# Nanobody design against the Amygdalobacter ATP synthase epsilon chain

The starting design was a 117-residue nanobody (VHH) with no reliably predicted position on its target, the epsilon chain of Amygdalobacter ATP synthase. All structures and binding outcomes described here came from computational prediction, and none was measured.

Target sequence: MAGSKLMRLTVVTPYREFINTECDLVELNTYSGSVGIMYGHTPVIMALTPGLLRYRQGNAYKNAFVSAGYATVHKHMVTVIANAAEWPEEIDVERAKASLERNLDKYNKAESNLVKVHAKHAMRRARARIHVATTYKTN

Starting nanobody: EVQLVESGGGLVQPGGSLRLSCAASGGTSSNVIMGWFRQAPGKEREFVAAIRVADGNTAYADSVKGRFTISADNSKNTAYLQMNSLKPEDTAVYYCAKFSSRGRADWGQGTLVTVSS

Folding the sequences together gives this model.
Amino acid sequence: MAGSKLMRLTVVTPYREFINTECDLVELNTYSGSVGIMYGHTPVIMALTPGLLRYRQGNAYKNAFVSAGYATVHKHMVTVIANAAEWPEEIDVERAKASLERNLDKYNKAESNLVKVHAKHAMRRARARIHVATTYKTN
Amino acid sequence: EVQLVESGGGLVQPGGSLRLSCAASGGTSSNVIMGWFRQAPGKEREFVAAIRVADGNTAYADSVKGRFTISADNSKNTAYLQMNSLKPEDTAVYYCAKFSSRGRADWGQGTLVTVSS
Repeated sequence: MAGSKLMRLTVVTPYREFINTECDLVELNTYSGSVGIMYGHTPVIMALTPGLLRYRQGNAYKNAFVSAGYATVHKHMVTVIANAAEWPEEIDVERAKASLERNLDKYNKAESNLVKVHAKHAMRRARARIHVATTYKTN
Repeated sequence: EVQLVESGGGLVQPGGSLRLSCAASGGTSSNVIMGWFRQAPGKEREFVAAIRVADGNTAYADSVKGRFTISADNSKNTAYLQMNSLKPEDTAVYYCAKFSSRGRADWGQGTLVTVSS
């Protein structure tokens, strides 16, 4: 079938409906790598890592940061629920860089595995924000 | 109109267990996804767990995997979060969320879980 068949992509956070649109491809970050979803994909629910969300409309891609959360695919609908979602121009890169530096220090100095794990997760979020903002911001 | 009511929160010692319930009222149709988010004081609200009610597929945040179990009772339009091996870091207000096939998310008012020795 043609790759132009459309899915409904909805991305929701506790604070807003971030995306509600039609697209023919969605790319998400999972713990096992990047996953592409097109029309006809089998039903699934998957855990997301902080990272790039991309979707395609016609010949154009849109890009955003999405935090940890989950995605589900069912009947031409892709639903993402995450704690945070940001367009590249919404990302405060300097705040993300500061968070990365602070959490690297915490990670290196951690006395417990729990603190180390929390710092690692915070670093992953910060790196993802920096990447999305610096790679895909139009300005 | 969909309303979500969380219950089961409380004070518990580290290592203890609690079971949260989220009862949804209103005309819920197929393909419902029920989820739990939590917010500790001064922190961002974070994802905890989700279940697609129709087929029982689940997803969990890394911080709770192996300790928390989400389940659903389709006949009662209710989702449950069994929380075992609780830690002080699990202290938060726990919010239930319901996501419908129309892309709308409905939120409960939250139930407080305090893990303290």

Residues are numbered sequentially along each chain, without an antibody numbering scheme. Every mutation was in the nanobody, and each trial was made on and compared with the best design so far, called the template.

## Trial 1: F99L

Phe99 in CDR3, which had no defined contacts in the unplaced starting design, became leucine. The modelled interface improved, and the variant became the template. The nanobody now had a defined pose, with Leu99 against Thr79 and Ile81 on a target strand. A smaller, more flexible hydrophobic side chain probably fitted this surface more easily than a rigid ring.

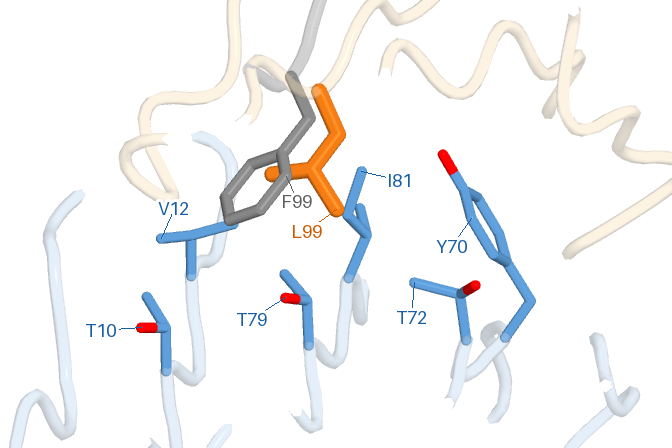
F99L near target Thr79 and Ile81, with the old side chain in gray, the new one in orange and target residues in blue. The close-ups each come from a single predicted structure, whose polar contacts are dashed; a bond that most other predictions lack is treated as absent in the text.

## Trial 2: V32T

Val32 in CDR1 had no consistent contact with the target and was changed to the similarly shaped threonine. The variant ranked about level with the template and was not kept. Thr32 also made no lasting contact, which may explain why the added hydroxyl mattered so little.

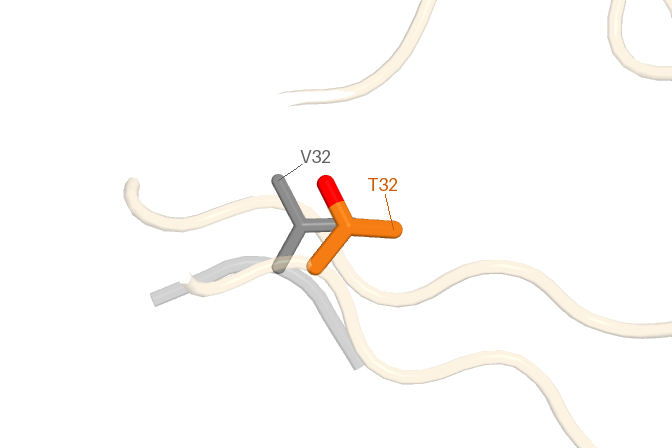
V32T, with no target residue near enough to be drawn.

## Trial 3: R52P, G103D

Arg52 in CDR2 hydrogen-bonded to target Thr72 and the backbone of Val73, while Gly103 in CDR3 grazed target Thr10, Val12 and Thr79. They became proline and aspartate. The variant came out far behind in the prediction and was dropped, with no reliable pose. Proline cannot supply those hydrogen bonds, and aspartate brings a charge near an uncharged patch, so either could have been responsible.

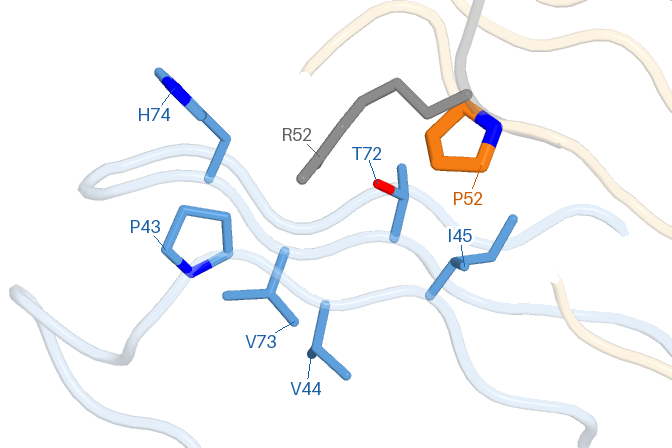
R52P overlaid on the template's pose, near target Thr72, Val73 and His74.

## Trial 4: N31S, T58S, A59L

In CDR1, Asn31 had no persistent target contact. In CDR2, Thr58 brushed target Ile45, and Ala59 lay against target Ile45, Met46 and Ala47. The first two became serine and the third leucine. This combination ranked worse and was discarded. The model could no longer place the nanobody with confidence. Leucine may have been too large for the close fit at 59, although it was not tested alone.

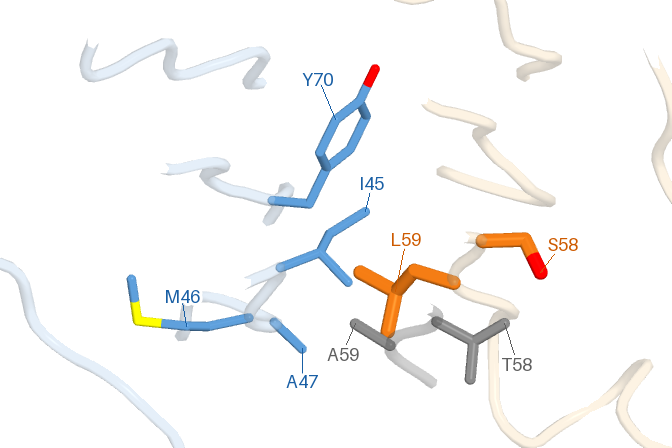
A59L and T58S beside target Ile45, Met46 and Ala47.

## Trial 5: N31F, R52S

Asn31, with no regular partner on the target, became phenylalanine, and Arg52, hydrogen-bonded to target Thr72 and Val73, became serine. The modelled interface deteriorated, so the template stayed. The pose became uncertain. Serine was probably too short to reach the arginine's partners, but the new ring in CDR1 could also have contributed.

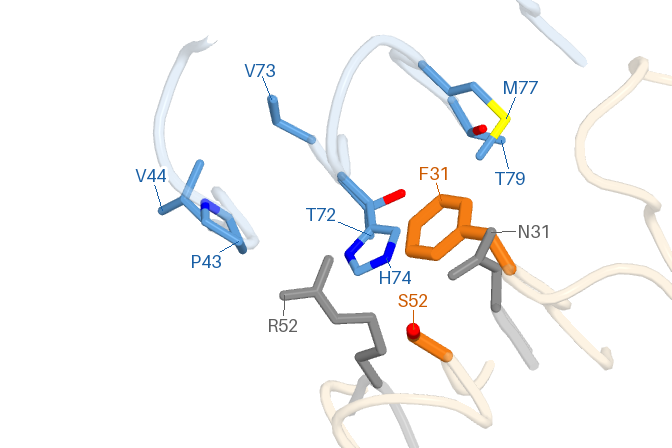
R52S and N31F with target Thr72, Val73, His74 and Met77.

## Trial 6: A50L

Ala50 in CDR2, resting against target Tyr70, was replaced by leucine. The mutation came out behind in the prediction and was not retained. No dependable pose remained. Alanine's methyl group already reached the tyrosine, so a longer side chain likely crowded it.

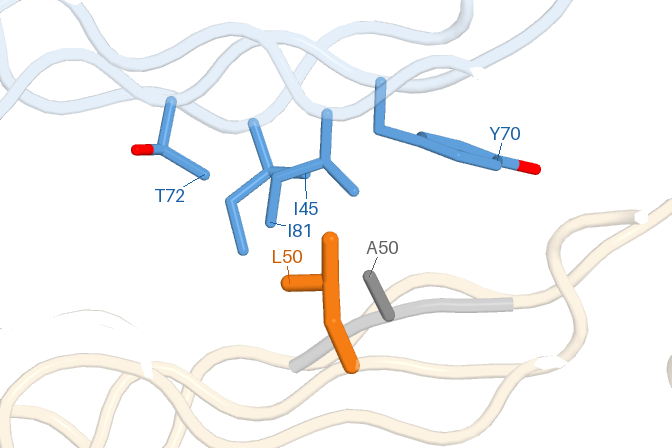
A50L next to target Tyr70, Ile45 and Ile81.

## Trial 7: I33T, A50I, I51F

Ile33 in CDR1 contacted target Tyr70 and Thr72, Ala50 also met Tyr70, and Ile51 in CDR2 skimmed target Ile45. They became threonine, isoleucine and phenylalanine, respectively. The variant ranked far worse, lacked a settled pose and was rejected. Extra bulk at 50 was a plausible cause given trial 6, though the three effects could not be separated.

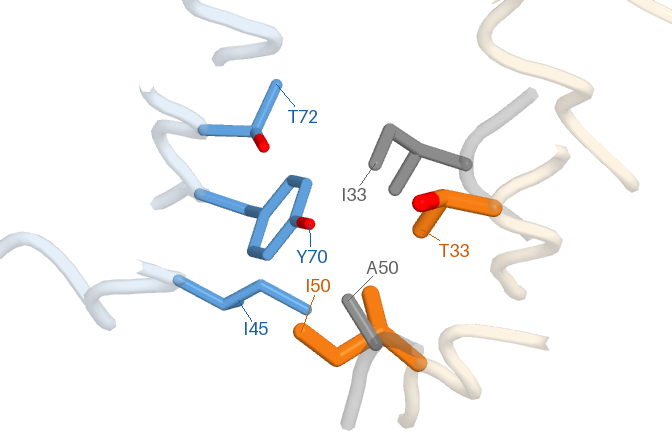
I33T and A50I facing target Ile45, Tyr70 and Thr72.

## Trial 8: A54G, R102S, A105V

Neither Ala54 in CDR2 nor Arg102 in CDR3 contacted the target consistently, while Ala105 in CDR3 sat against target Val12. They became glycine, serine and valine, respectively. The modelled interface improved greatly, and all three mutations entered the template.

Val105 kept the contact with target Val12 and also reached Ile81, whereas Gly54 and Ser102 formed no stable contacts. Better filling of this hydrophobic patch was the most visible explanation, but the other two mutations might have helped through loop shape or charge.

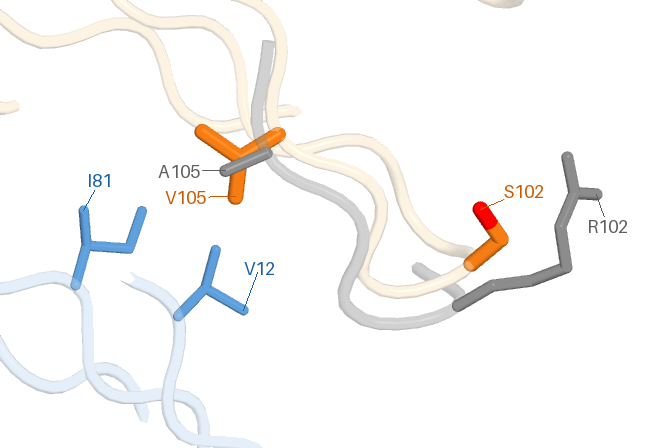
A105V and R102S with target Val12 and Ile81.

## Trial 9: V32T, I33S

V32T was tried again, at a position still without a steady target contact, together with serine in place of Ile33, which now lay against target Ile45, Tyr70 and Thr72. The pair came out far ahead in the prediction, and both were carried forward.

Ser33 touched target Tyr70 and hydrogen-bonded to it, while Thr32 gained no partner. Framework residues Phe37 and Phe47 picked up contacts with target Gly69 and Ala68, respectively. The nanobody's Arg52 lost its hydrogen bond to target Thr72 but gained packing on Val44. The small polar serine may have let the nanobody settle closer. It was the likelier contributor, since V32T alone had made little difference on an earlier template.

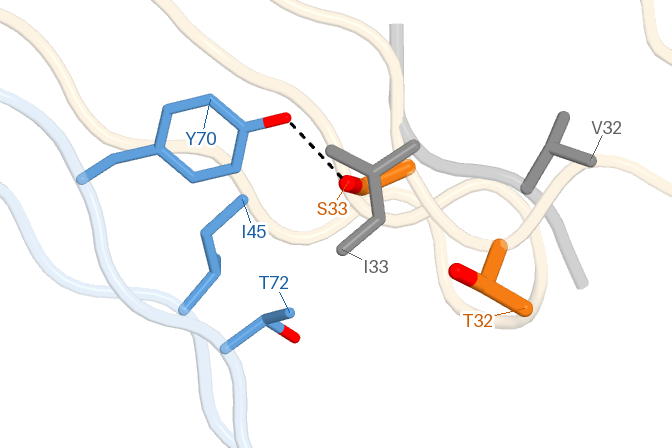
I33S and V32T near target Ile45, Tyr70 and Thr72.

## Trial 10: A50W

Ala50, still against target Tyr70, became tryptophan. The modelled interface deteriorated sharply, and the mutation was discarded. The nanobody had no well-defined placement. As with leucine, there was probably no room for a large side chain beside the tyrosine.

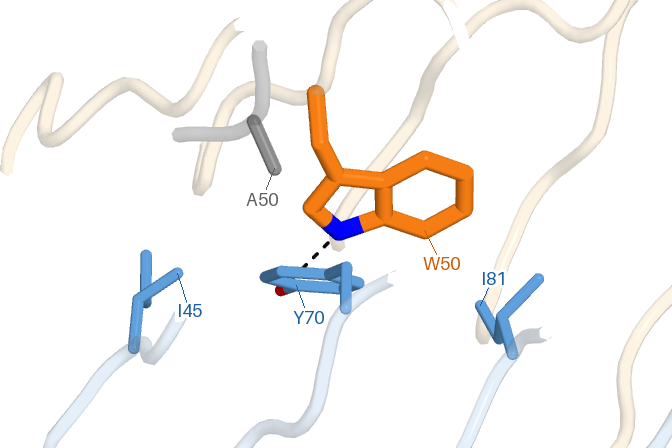
A50W among target Ile45, Tyr70 and Ile81.

## Trial 11: G35R, N57R, V105L

Gly35 in CDR1 and Asn57 in CDR2, lightly touching target Tyr70 and Ile45 respectively, both became arginine. Val105, against target Val12 and Ile81, became leucine. The result ranked far worse and was set aside, with no trustworthy pose. All three mutations added bulk. Arginine at 35 looked especially hard to accommodate, since even glycine reached the target there, but its effect was not isolated.

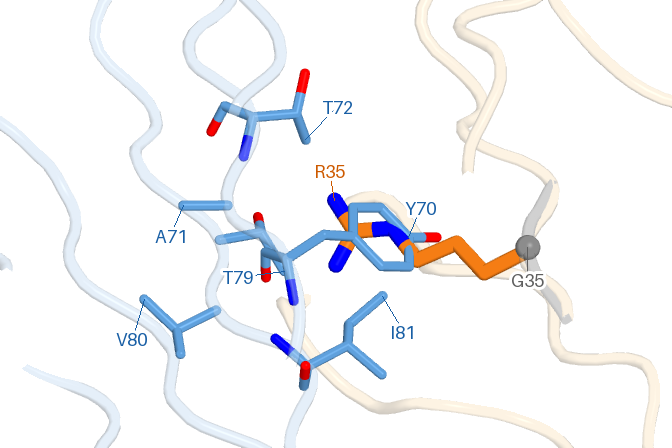
G35R overlaid on the template's pose, near target Tyr70, Thr72, Thr79 and Ile81.

## Trial 12: S33Y

Ser33, which touched and hydrogen-bonded to target Tyr70, became tyrosine. In the prediction this fell far behind the template, which was retained. Tyr33 lay against target Ile45 and Thr72 instead of Tyr70. The nanobody's Glu46 also lost a hydrogen bond to target His121, and its Arg52 lost contact with target Val44 and Ile45. Such scattered losses suggested that the ring had shifted the whole nanobody.

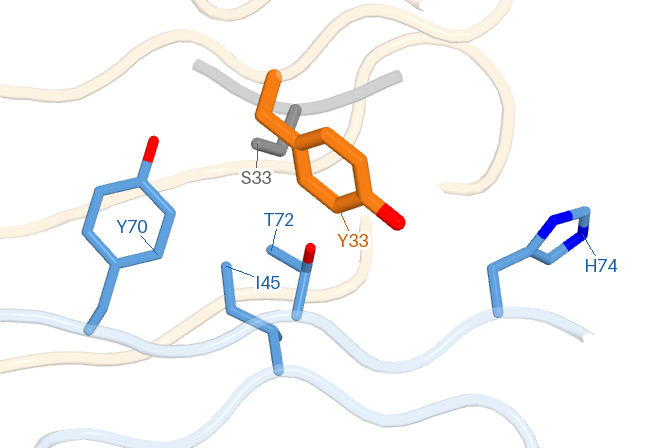
S33Y with target Ile45, Tyr70, Thr72 and His74.

## Trial 13: I51M, N57V

Ile51 and Asn57, each in marginal contact with target Ile45, became methionine and valine. The pair ranked worse and was not adopted. Met51 still only grazed target Ile45, while Val57 packed against it. The contacts did not explain the setback, but an added hydrophobic contact was evidently no guarantee of a better prediction.

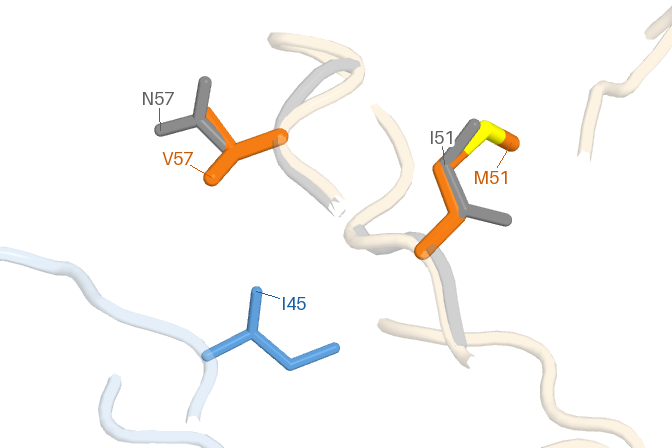
N57V and I51M near target Ile45.

## Trial 14: S33K, A50F, L99N

Ser33, hydrogen-bonded to target Tyr70, became lysine, and Ala50, against the same tyrosine, became phenylalanine. Leu99, resting on target Thr79, became asparagine. The modelled interface deteriorated severely, leaving the template unchanged. No reliable pose was found. Crowding around target Tyr70 would match the single mutations at 33 and 50, and losing a hydrophobic side chain at 99 may have added to it.

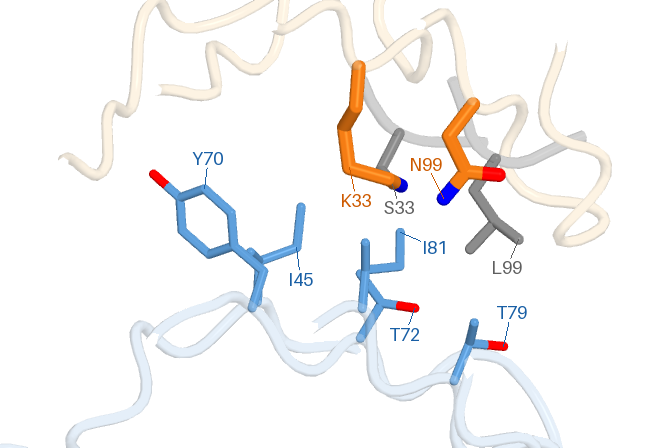
L99N and S33K near target Tyr70, Thr72, Thr79 and Ile81.

## Trial 15: N57G

Asn57, which just brushed target Ile45, was reduced to glycine. The variant came out roughly even in the prediction and was not taken forward. Gly57 kept the same faint contact, suggesting that the asparagine side chain contributed little.

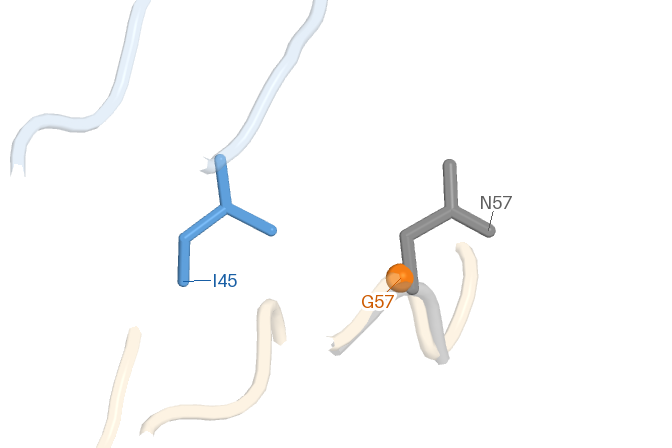
N57G beside target Ile45.

## Trial 16: S33W

Tryptophan replaced Ser33, the hydrogen-bond partner of target Tyr70. This ranked far worse and was abandoned. The model could not settle on a pose. As with tyrosine, the ring was probably too large for the space that serine occupied.

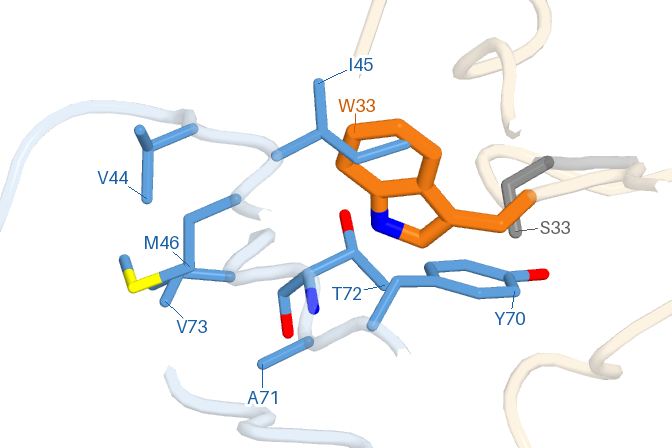
S33W overlaid on the template's pose, among target Ile45, Tyr70 and Thr72.

## Trial 17: I51L, N57L, A59V

Ile51 and Asn57, both at the fringe of target Ile45, became leucines. Ala59, against target Ile45, Met46 and Ala47, became valine. The variant came out behind in the prediction and was not kept. Val59 retained the same partners, both leucines skimmed target Ile45, and Leu57 also grazed target Pro43. These similar contacts gave no clear reason, though tighter packing at 59 or a change in CDR2 shape was possible.

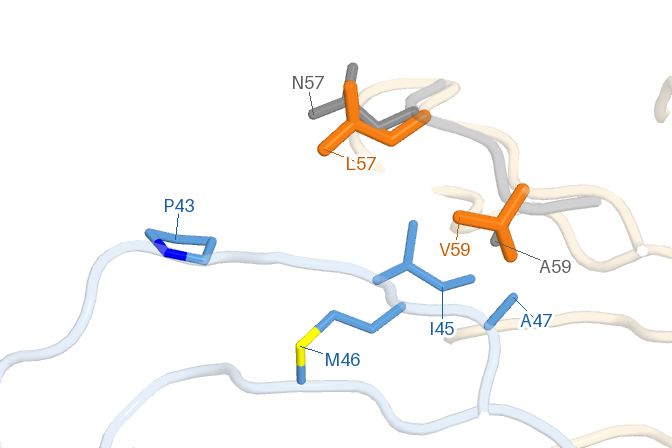
A59V and N57L along target Pro43, Ile45, Met46 and Ala47.

## Trial 18: R52N, G103R

Arg52, lying across target Pro43, Val44 and Ile45, became asparagine, and Gly103, by now without a lasting target contact, became arginine. The ranking hardly changed, and the template stayed. Asn52 kept only the contact with target Ile45. Arg103 packed against target Met77 and Arg8, bringing two positive charges close together. New packing may have offset the repulsion and lost contacts, or neither position mattered much in this pose.

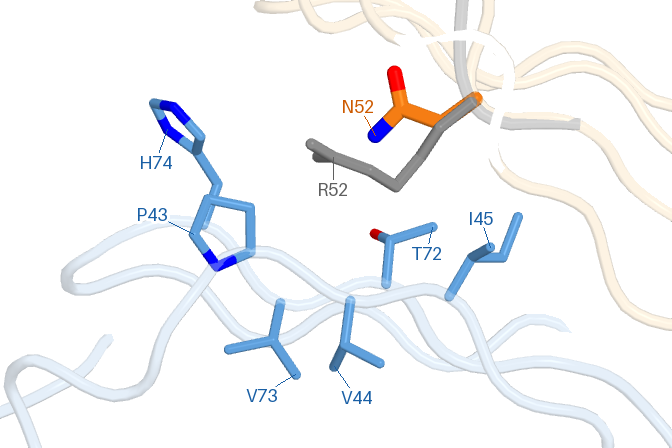
R52N near target Pro43, Val44 and Ile45.

## The final design

The best design overall was the template from trial 9, carrying V32T, I33S, A54G, F99L, R102S and A105V. It ranked far better than the start, and its interface was predicted with confidence.

Final nanobody: EVQLVESGGGLVQPGGSLRLSCAASGGTSSNTSMGWFRQAPGKEREFVAAIRVGDGNTAYADSVKGRFTISADNSKNTAYLQMNSLKPEDTAVYYCAKLSSSGRVDWGQGTLVTVSS

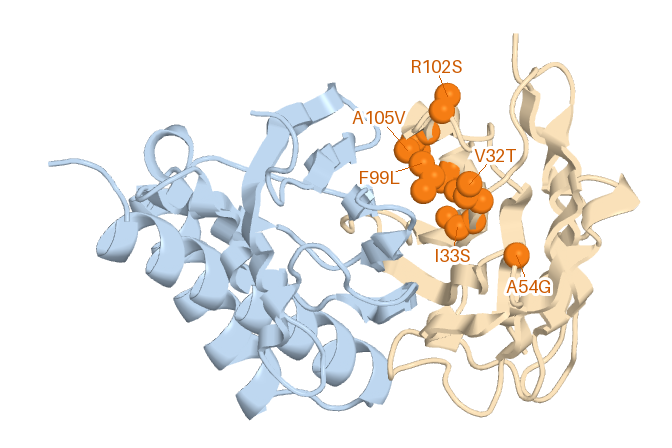
The final complex, with the target in pale blue, the nanobody in pale orange and the side chains that differ from the start as orange spheres.

## What the predictions favored

The modelled interface centred on target Tyr70 and neighbouring strands. The predictions favored small nanobody residues around this tyrosine, with a hydrogen-bonding serine at 33 and alanine at 50. Against target Val12, Thr79 and Ile81, they favored medium-sized hydrophobic side chains: leucine at 99 and, with less certain credit, valine at 105. Nanobody Ala59 and Arg52 covered the target stretch from Pro43 to Ala47, although the arginine appeared replaceable in the final pose.

The framework supplied much of the remaining contact, and none of it was tested by mutation. Its Phe37 and Phe47 flanked target Gly69 and Tyr70, and its Trp107 lay on target Thr13, Pro14 and Ile81. On the target's helices, nanobody Glu44 formed salt bridges with Arg125 and Arg129, while nanobody Glu46 and Glu89 hydrogen-bonded to His121 and Asn113, respectively. This suggested aromatic residues for the strands and acidic ones for the helices.

The predictions argued most clearly against aromatic rings at nanobody position 33 and extra bulk at 50. Enlarging Gly35 or Ala59, or replacing Ile51, also accompanied worse predictions, but only in combination with other mutations.